Side-chain edits in a minibinder against ribose 5-phosphate isomerase B

Target, ribose 5-phosphate isomerase B: MKLAIGSDHVGFELKPIIIEYVRELGHEIEDLGTFSSERTDYPQYGKKVAEEVASGNFDAGILICGTGVGISISANKVNGIRAVVCSEPYSAKLSKEHNNTNILAFGSRVVGSELAKMIVKEWLNALFEEGRHAHRIEMIHQIEK

Starting binder, 66 residues: DYKKLFKELVKAMKEGKGFGDIKEVNKLMRKLLDESDEKKSEESREVRREAWKLYKKFRKRIKAAQ

Predicted complex (target, then binder):
């Protein structure tokens, strides 16, 4: 898959660890910022990654901030995006299988790098089940209207 | 053996025609990913890349047939 990754300054140092791991798993990934540890505002990176995924330029996205919550909220304002915050791998897996999430978020202040890798791996390797879940996803996107 | 699983997966994706086949393909794909991820070799990464490329084409084909 081709992934976009973004963060604010709080997630900046965890990004290269996740990038290397995602490439190890056999995916392509592009860093869309931030590019330094200088203080910045997460909504712009949530929006940027979300727009690149929604347009189809990337298959999926990963977002990191202090908790993952704010950057995920920002991404979810973009039509067609289903972003999820996960702090453990079980919900990451089910979010993909049941809800076809297209952006994974987590907090660099909440999870260590080894747990973050587990969350990412379970999410990437999980496959959407279709069936009755597809109808509920359609209902979710009708709310955007 | 993840190489055997890859051959089975490729066959299932070529023969699959509808949403009913997605469940079996997903089962094989997940099993392939789980078994190949532990090898940490360039060969296993290449197999995973190819599997993802073919899986994306398979899902796109099935969606278009609706």
């Amino acid at each position: 898959m081709k992934l976009a990754i973004g963060s604010d300054h709080v997630g900046f140092e965890l990004k290269p660890i996740i990038i290397e791991y995602v490439r190890e798993l056999g995916h392509e990934i592009e860093d869309l910022g931030t590019f330094s540890s200088e203080r910045t505002d997460y909504p712009q990176y949530g929006k940027k990654v979300a727009e690149e995924v929604a347009s189809g330029n990337f298959d999926a996205g990963i977002l990191i901030c202090g908790t993952g919550v704010g950057i995920s909220i920002s991404a979810n304002k973009v039509n067609g995006i289903r972003a999820v915050v996960c702090s453990e791998p079980y919900s990451a897996k089910l979010s993909k299988e049941h809800n076809n999430t297209n952006i994974l978020a987590f907090g660099s202040r909440v999870v260590g790098s080894e747990l973050a890798k587990m969350i990412v791996k379970e999410w990437l390797n999980a496959l959407f089940e279709e069936g009755r879940h597809a109808h509920r996803i359609e209902m979710i996107h009708q709310i955007e209207k | 053996d993840y190489k055997k699983l890859f051959k089975e997966l490729v066959k299932a994706m070529k023969e699959g025609k509808g949403f009913g086949d997605i469940k079996e393909v997903n089962k094989l794909m997940r099993k392939l990913l789980d078994e190949s991820d532990e090898k940490k070799s360039e060969e296993s990464r290449e197999v995973r890349r190819e599997a993802w490329k073919l899986y994306k084409k398979f899902r796109k084909r099935i969606k278009a047939a609706q």

The site on the target comprised helical residues Y21, E24, L25, K93, E97, K121, E122, L124 and N125, and loop residues M1, G26, H27, D59, A126, L127, F128 and E130. The binder faced it with helices 2 and 3 and the loop between them. All structures and effects on binding came from a prediction model and are presumably reasonable guesses, but none was measured. Each mutant was made from, and compared with, the best design so far, called the parent.

The first mutant combined I22->R in helix 2 with K56->H in helix 3. Binder I22 had packed against target E130, and binder K56 had formed a salt bridge with target D59. The modelled interaction got weaker. The arginine hydrogen-bonded to the backbone of target E129 and the histidine lay against target M1, while binder N26 lost its hydrogen bond to the backbone of target F128. The new contacts probably did not make up for that bond and the salt bridge.

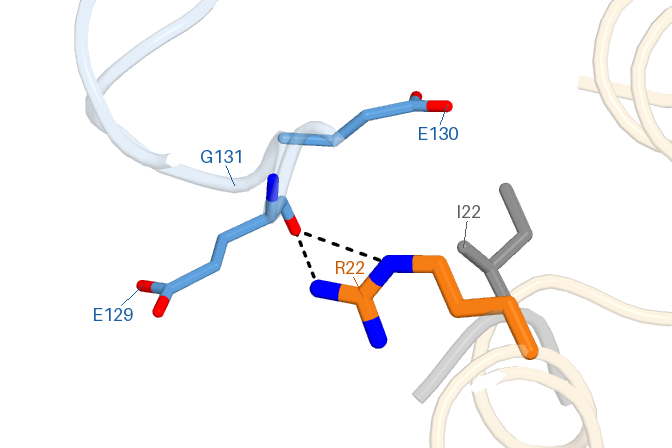
I22->R near target E129, E130 and G131, with the old side chain in gray, the new one in orange and target residues in blue. These views use one predicted model apiece and draw its polar contacts as dashes; the text follows the consensus of the predictions, so the two can differ.

I22->Q was paired with L33->I, both in helix 2, where the old residues had rested on target E130 and N125, respectively. The result was a predicted loss. The isoleucine still met target N125, but the glutamine only grazed target E130, and binder W52 and R59 lost packing against target L124 and E130. Looser packing was a plausible cause.

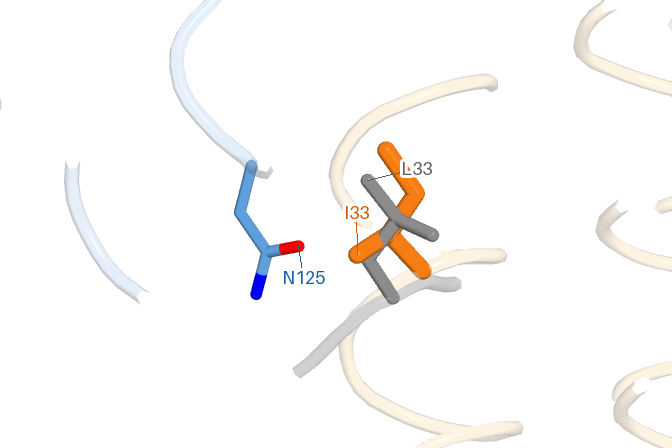
L33->I beside target N125.

D37->S, at the end of helix 2, came with K40->L in the loop. Binder D37 had made a salt bridge with target K121 and a hydrogen bond to target N125, whereas binder K40 had only brushed target E24. The pair was expected to enhance affinity, and this mutant became the parent. The serine hydrogen-bonded to target K121, the leucine remained in marginal contact with target E24, and binder R48 gained packing on target L25. The salt bridge was thus dispensable in this pairing, perhaps because two fewer charged groups had to shed water at the interface.

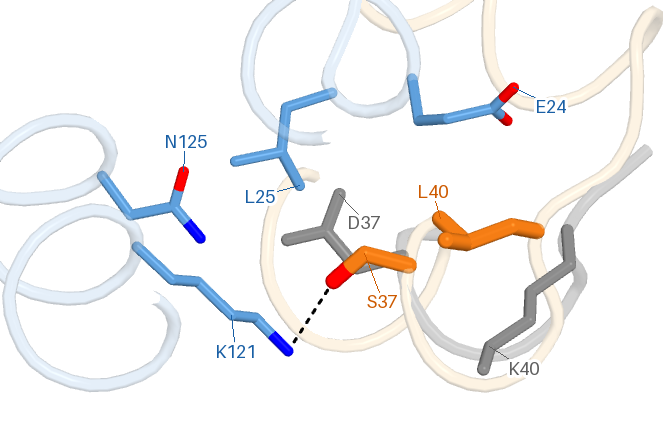
D37->S and K40->L with target E24, L25, K121 and N125.

The next mutant carried L40->F and R48->L. Binder L40 had lain just within reach of target E24, and binder R48, in helix 3, had packed on target L25 and hydrogen-bonded to the backbone of target E24 and L25. Predicted affinity fell. The phenylalanine packed on target Y21 and E24, but the new leucine made only glancing contacts, and binder S37 lost its bond to target K121. The ring may have crowded the loop, although its effect could not be separated from that of the other edit.

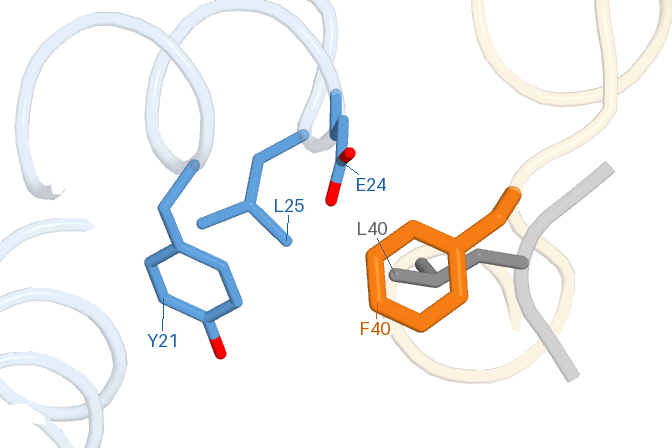
L40->F with target Y21, E24 and L25.

D34->N altered a helix 2 residue that had scarcely reached target N125, and R48->K replaced the arginine bound to the backbone of target E24 and L25. The modelled interaction became much weaker. The asparagine stayed peripheral, and the lysine kept only the bond to target L25. Binder R30 also lost its packing on target N125, and binder S37 its bond to target K121. These wider losses may have mattered, but the contacts did not fully explain so large an effect from such conservative edits.

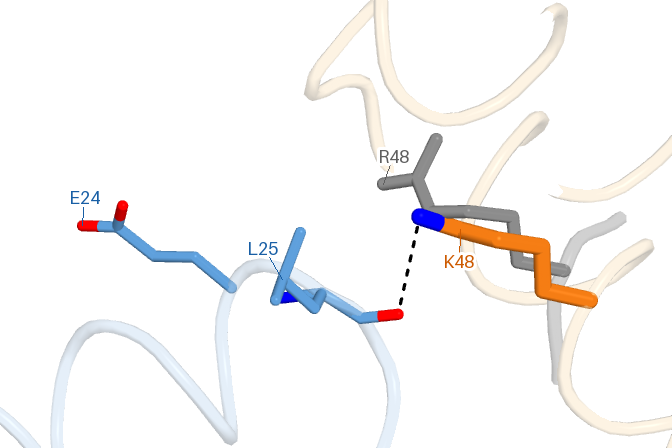
R48->K with target E24 and L25.

D34->T was then combined with L40->K, at positions in faint contact with target N125 and E24, respectively. These edits were expected to reduce affinity. The threonine made no lasting contact, and the restored lysine formed no salt bridge with target E24. This was consistent with a preference for leucine over lysine in the binder loop, though the removal of the aspartate could also have been responsible.

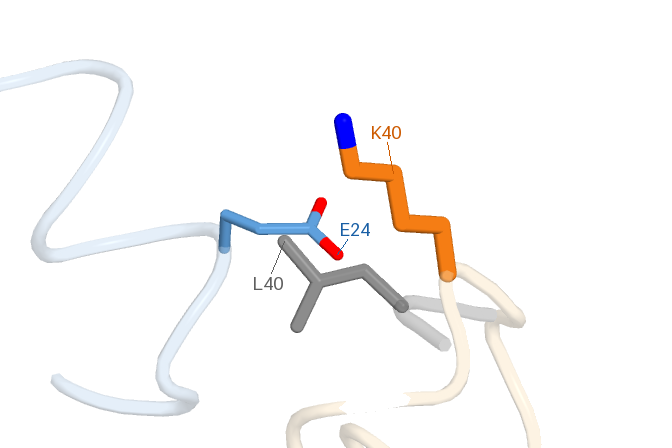
L40->K beside target E24.

In helix 3, R45->Y and R49->E replaced arginines that had packed on target E24 and skimmed target G26, respectively. A large predicted loss followed. The tyrosine lay on target G26, the glutamate hardly engaged it, and binder W52 lost contact with target M1. Reversing a charge in the neighborhood of the acidic target E24 may have been unfavorable, as may the bulk of the ring.

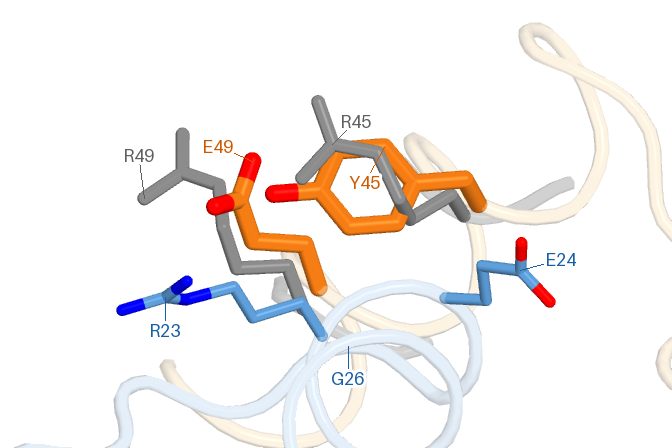
R45->Y and R49->E with target R23, E24 and G26.

F19->P and L32->V both fell in helix 2. Binder F19 had packed against target E130, while binder L32 had no stable contact. Predicted affinity was essentially unchanged, and the parent was kept. Neither new residue engaged the target, suggesting that the phenylalanine contact contributed little. Proline usually disrupts helices, but was probably tolerated here because the position lay near the start of one.

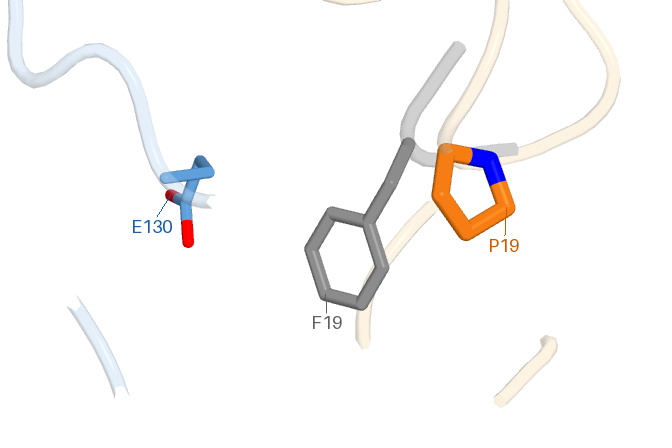
F19->P near target E130.

Another helix 2 mutant joined I22->M to N26->F. In this parent, binder I22 had only grazed target E130, while binder N26 had packed on target L127 and hydrogen-bonded to the backbone of target F128. The edits were expected to reduce affinity sharply. The methionine made no steady contact, and the phenylalanine packed on target L127 and E129 but could not form the hydrogen bond. Binder R30 gained a salt bridge with target E97, and binder W52 lost contact with target M1. Covering a backbone polar group with a nonpolar ring was a likely cost.

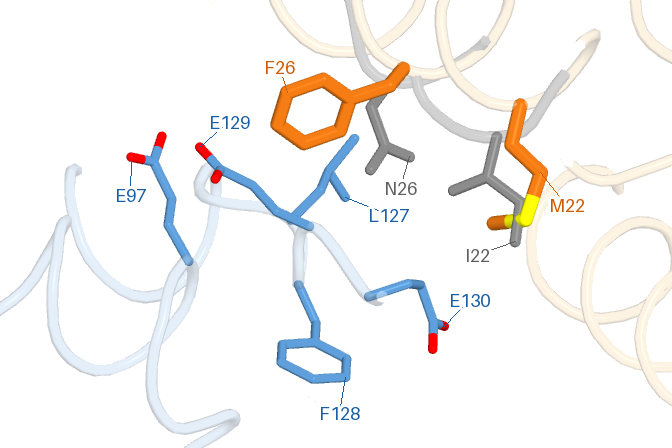
N26->F and I22->M with target E97, L127, F128, E129 and E130.

R45->A and R48->T removed the helix 3 arginines that had packed on target E24 and bonded to the backbone of target E24 and L25, respectively. The modelled interaction got stronger, and both edits were carried forward. The small replacements only lightly touched the target between E24 and H27. Elsewhere, the backbone of binder L33 gained a hydrogen bond to target N125, and binder S37 traded its bond to target K121 for packing on that residue and a bond to target N125. Shorter side chains may have let helix 2 settle more closely. The result also suggested that the earlier losses with leucine or lysine at position 48 were not simply due to missing arginine hydrogen bonds.

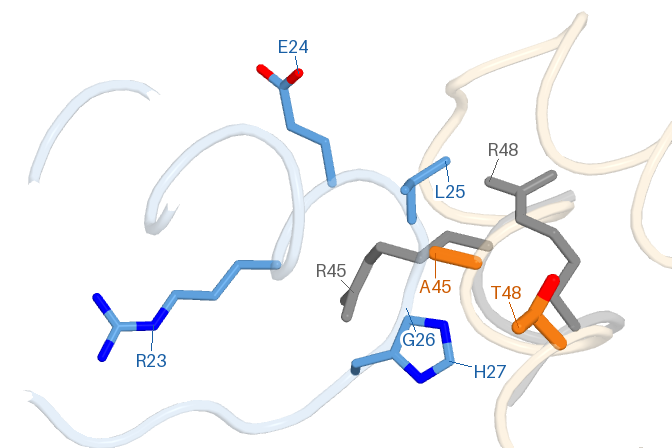
R45->A and R48->T with target R23, E24, L25, G26 and H27.

The new parent received A45->K and R59->W in helix 3. Binder A45 had lightly touched target E24, L25 and G26, and binder R59 had packed on target E130 and formed a salt bridge with it. This gave a predicted loss. The lysine packed on target E24 and G26, and the tryptophan kept the packing on target E130 without the charge pairing. Binder L40, which in this parent rested on target Y21 and L25, lost those contacts. Both the missing salt bridge and renewed bulk at position 45 probably worked against the mutant.

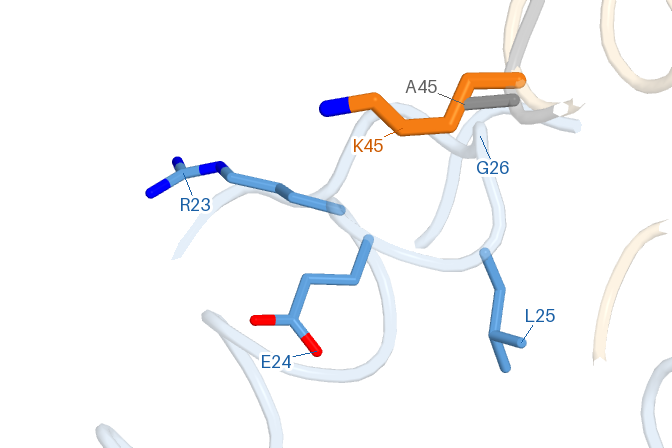
A45->K with target R23, E24, L25 and G26.

R30->H and L33->S changed the middle of helix 2. Binder R30 had formed a salt bridge with target E122, close to the like-charged target K93. Both old residues had packed on target N125, to which binder L33 also made a backbone hydrogen bond. Modelled binding weakened greatly. The replacements still touched target N125, but the salt bridge and backbone bond were gone. Histidine probably lacked the reach and charge to pair with the glutamate, and serine offered little nonpolar surface.

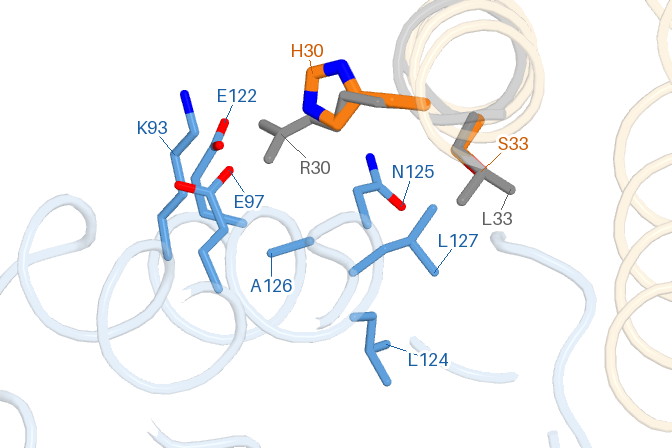
R30->H and L33->S with target K93, E97, E122, L124, N125, A126 and L127.

F19->P was tested again, now with K63->R in helix 3. Neither old residue had a persistent target contact in this parent. The modelled interaction stayed about the same, and the edits were not kept. The new residues likewise made no steady contact, as expected for positions at the margin of the interface.

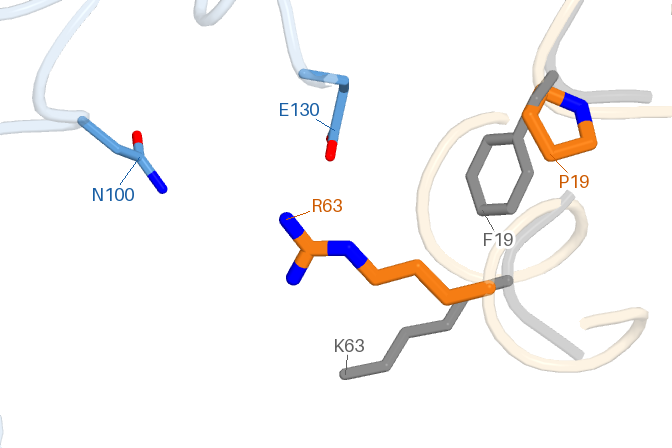
F19->P and K63->R with target N100 and E130.

S41->T in the loop and E50->K in helix 3 replaced residues that had not engaged the target. No appreciable change in affinity was predicted, so the parent stood. Neither replacement found a partner, which probably explained why even a charge reversal was tolerated.

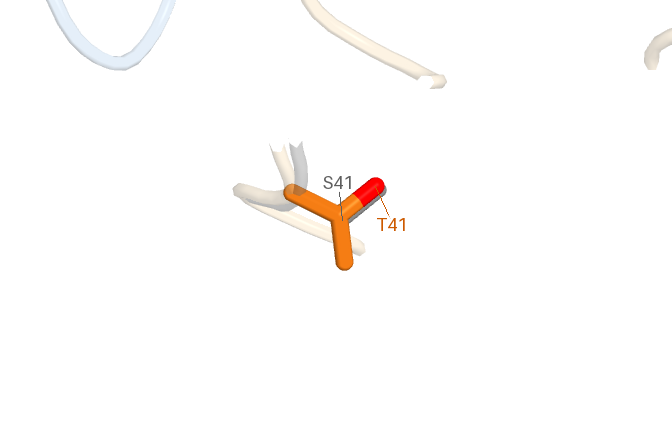
S41->T, with no target residue close enough to be drawn.

N26->S and S37->N were combined in helix 2. Binder N26 had packed on target L127 and bonded to the backbone of target F128, while binder S37 had packed on target K121 and bonded to target N125. The predicted loss was large. The serine kept the packing but not the bond, presumably being too short. The asparagine retained its predecessor's contacts and also reached target L25, yet binder I22 and L40 lost packing on target E130 and Y21, and the backbone of binder L33 lost its bond to target N125. The two edits may together have unseated the helix.

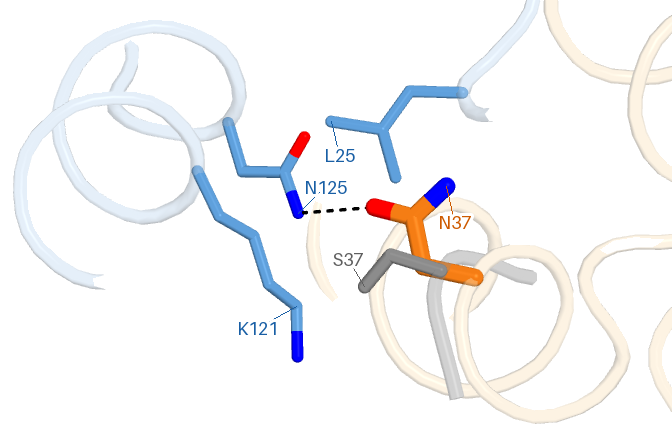
S37->N with target L25, K121 and N125.

N26->A removed the same bonding asparagine, and Y55->F removed the hydroxyl from a helix 3 residue that had packed on target L127. The modelled interaction weakened. Both new residues still packed on target L127, but the bond to target F128 disappeared, along with the contact of binder I22 with target E130 and the backbone bond from binder L33 to target N125. Every replacement of binder N26 had lost the bond to target F128 and accompanied a predicted loss, which implicated that bond, although none was tested alone.

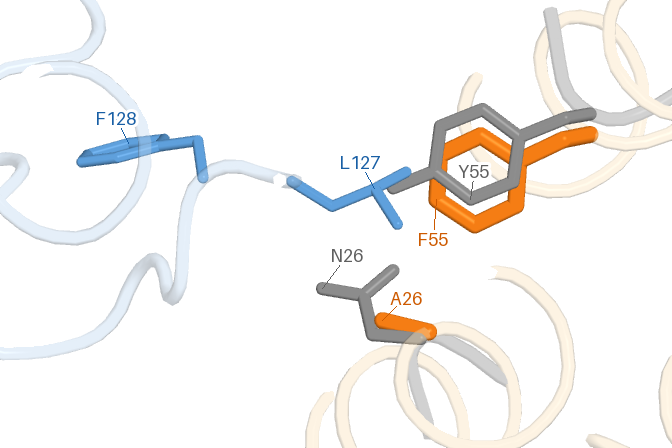
N26->A and Y55->F with target L127 and F128.

L28->V in helix 2 and K57->A in helix 3 shortened side chains that had no stable target contact. Predicted affinity held level, and the parent was retained. The replacements also stayed clear of the target, the likely reason for the neutral result.

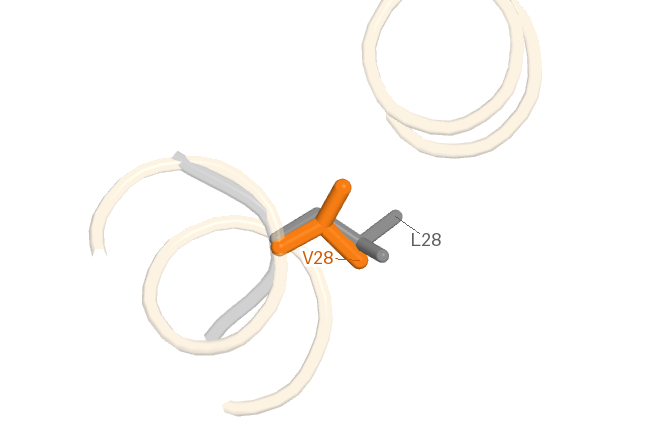
L28->V, with no target residue close enough to be drawn.

The best design overall carried D37->S, K40->L, R45->A and R48->T. Its modelled interaction was much stronger than that of the starting binder, and its interface was predicted with confidence.

Final binder: DYKKLFKELVKAMKEGKGFGDIKEVNKLMRKLLDESSEKLSEESAEVTREAWKLYKKFRKRIKAAQ

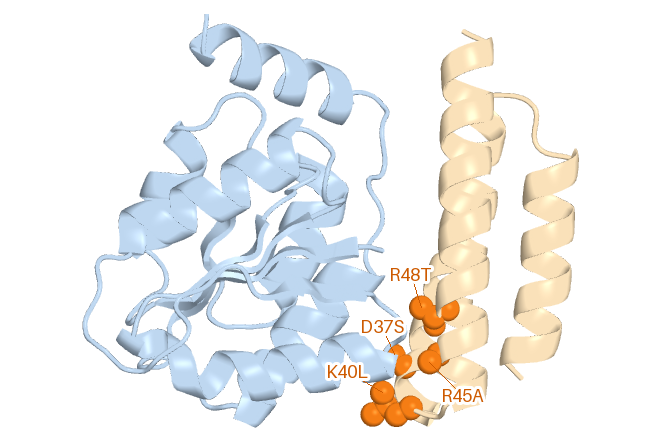
The final complex, with the target in pale blue, the binder in pale orange and side chains that differ from the start as orange spheres.

The predictions favored a binder that surrounded target L127 with N26, M29, W52 and Y55, the tryptophan also covering target M1 and H27. Binder M29 and W52 were never varied, so their importance was inferred from contacts alone. Asparagine was preferred at binder position 26, where it could reach the backbone of target F128. Target N125 was best served by binder L33, through packing and a backbone bond, and by hydrogen bonds from binder D34 and the small S37. Long cationic side chains suited the acidic residues around the site, with binder R30, K56 and R59 pairing with target E122, D59 and E130, respectively.

Near target Y21, E24 and L25, the predictions favored leucine at binder position 40 and small residues at 45 and 48. They argued against restoring bulk at 45, placing an acid at 49, enlarging S37, replacing I22 or N26, or removing the three cationic partners, although paired edits left individual contributions uncertain. The substitutions tried at binder positions 19, 28, 32, 41, 50, 57 and 63 made little predicted difference.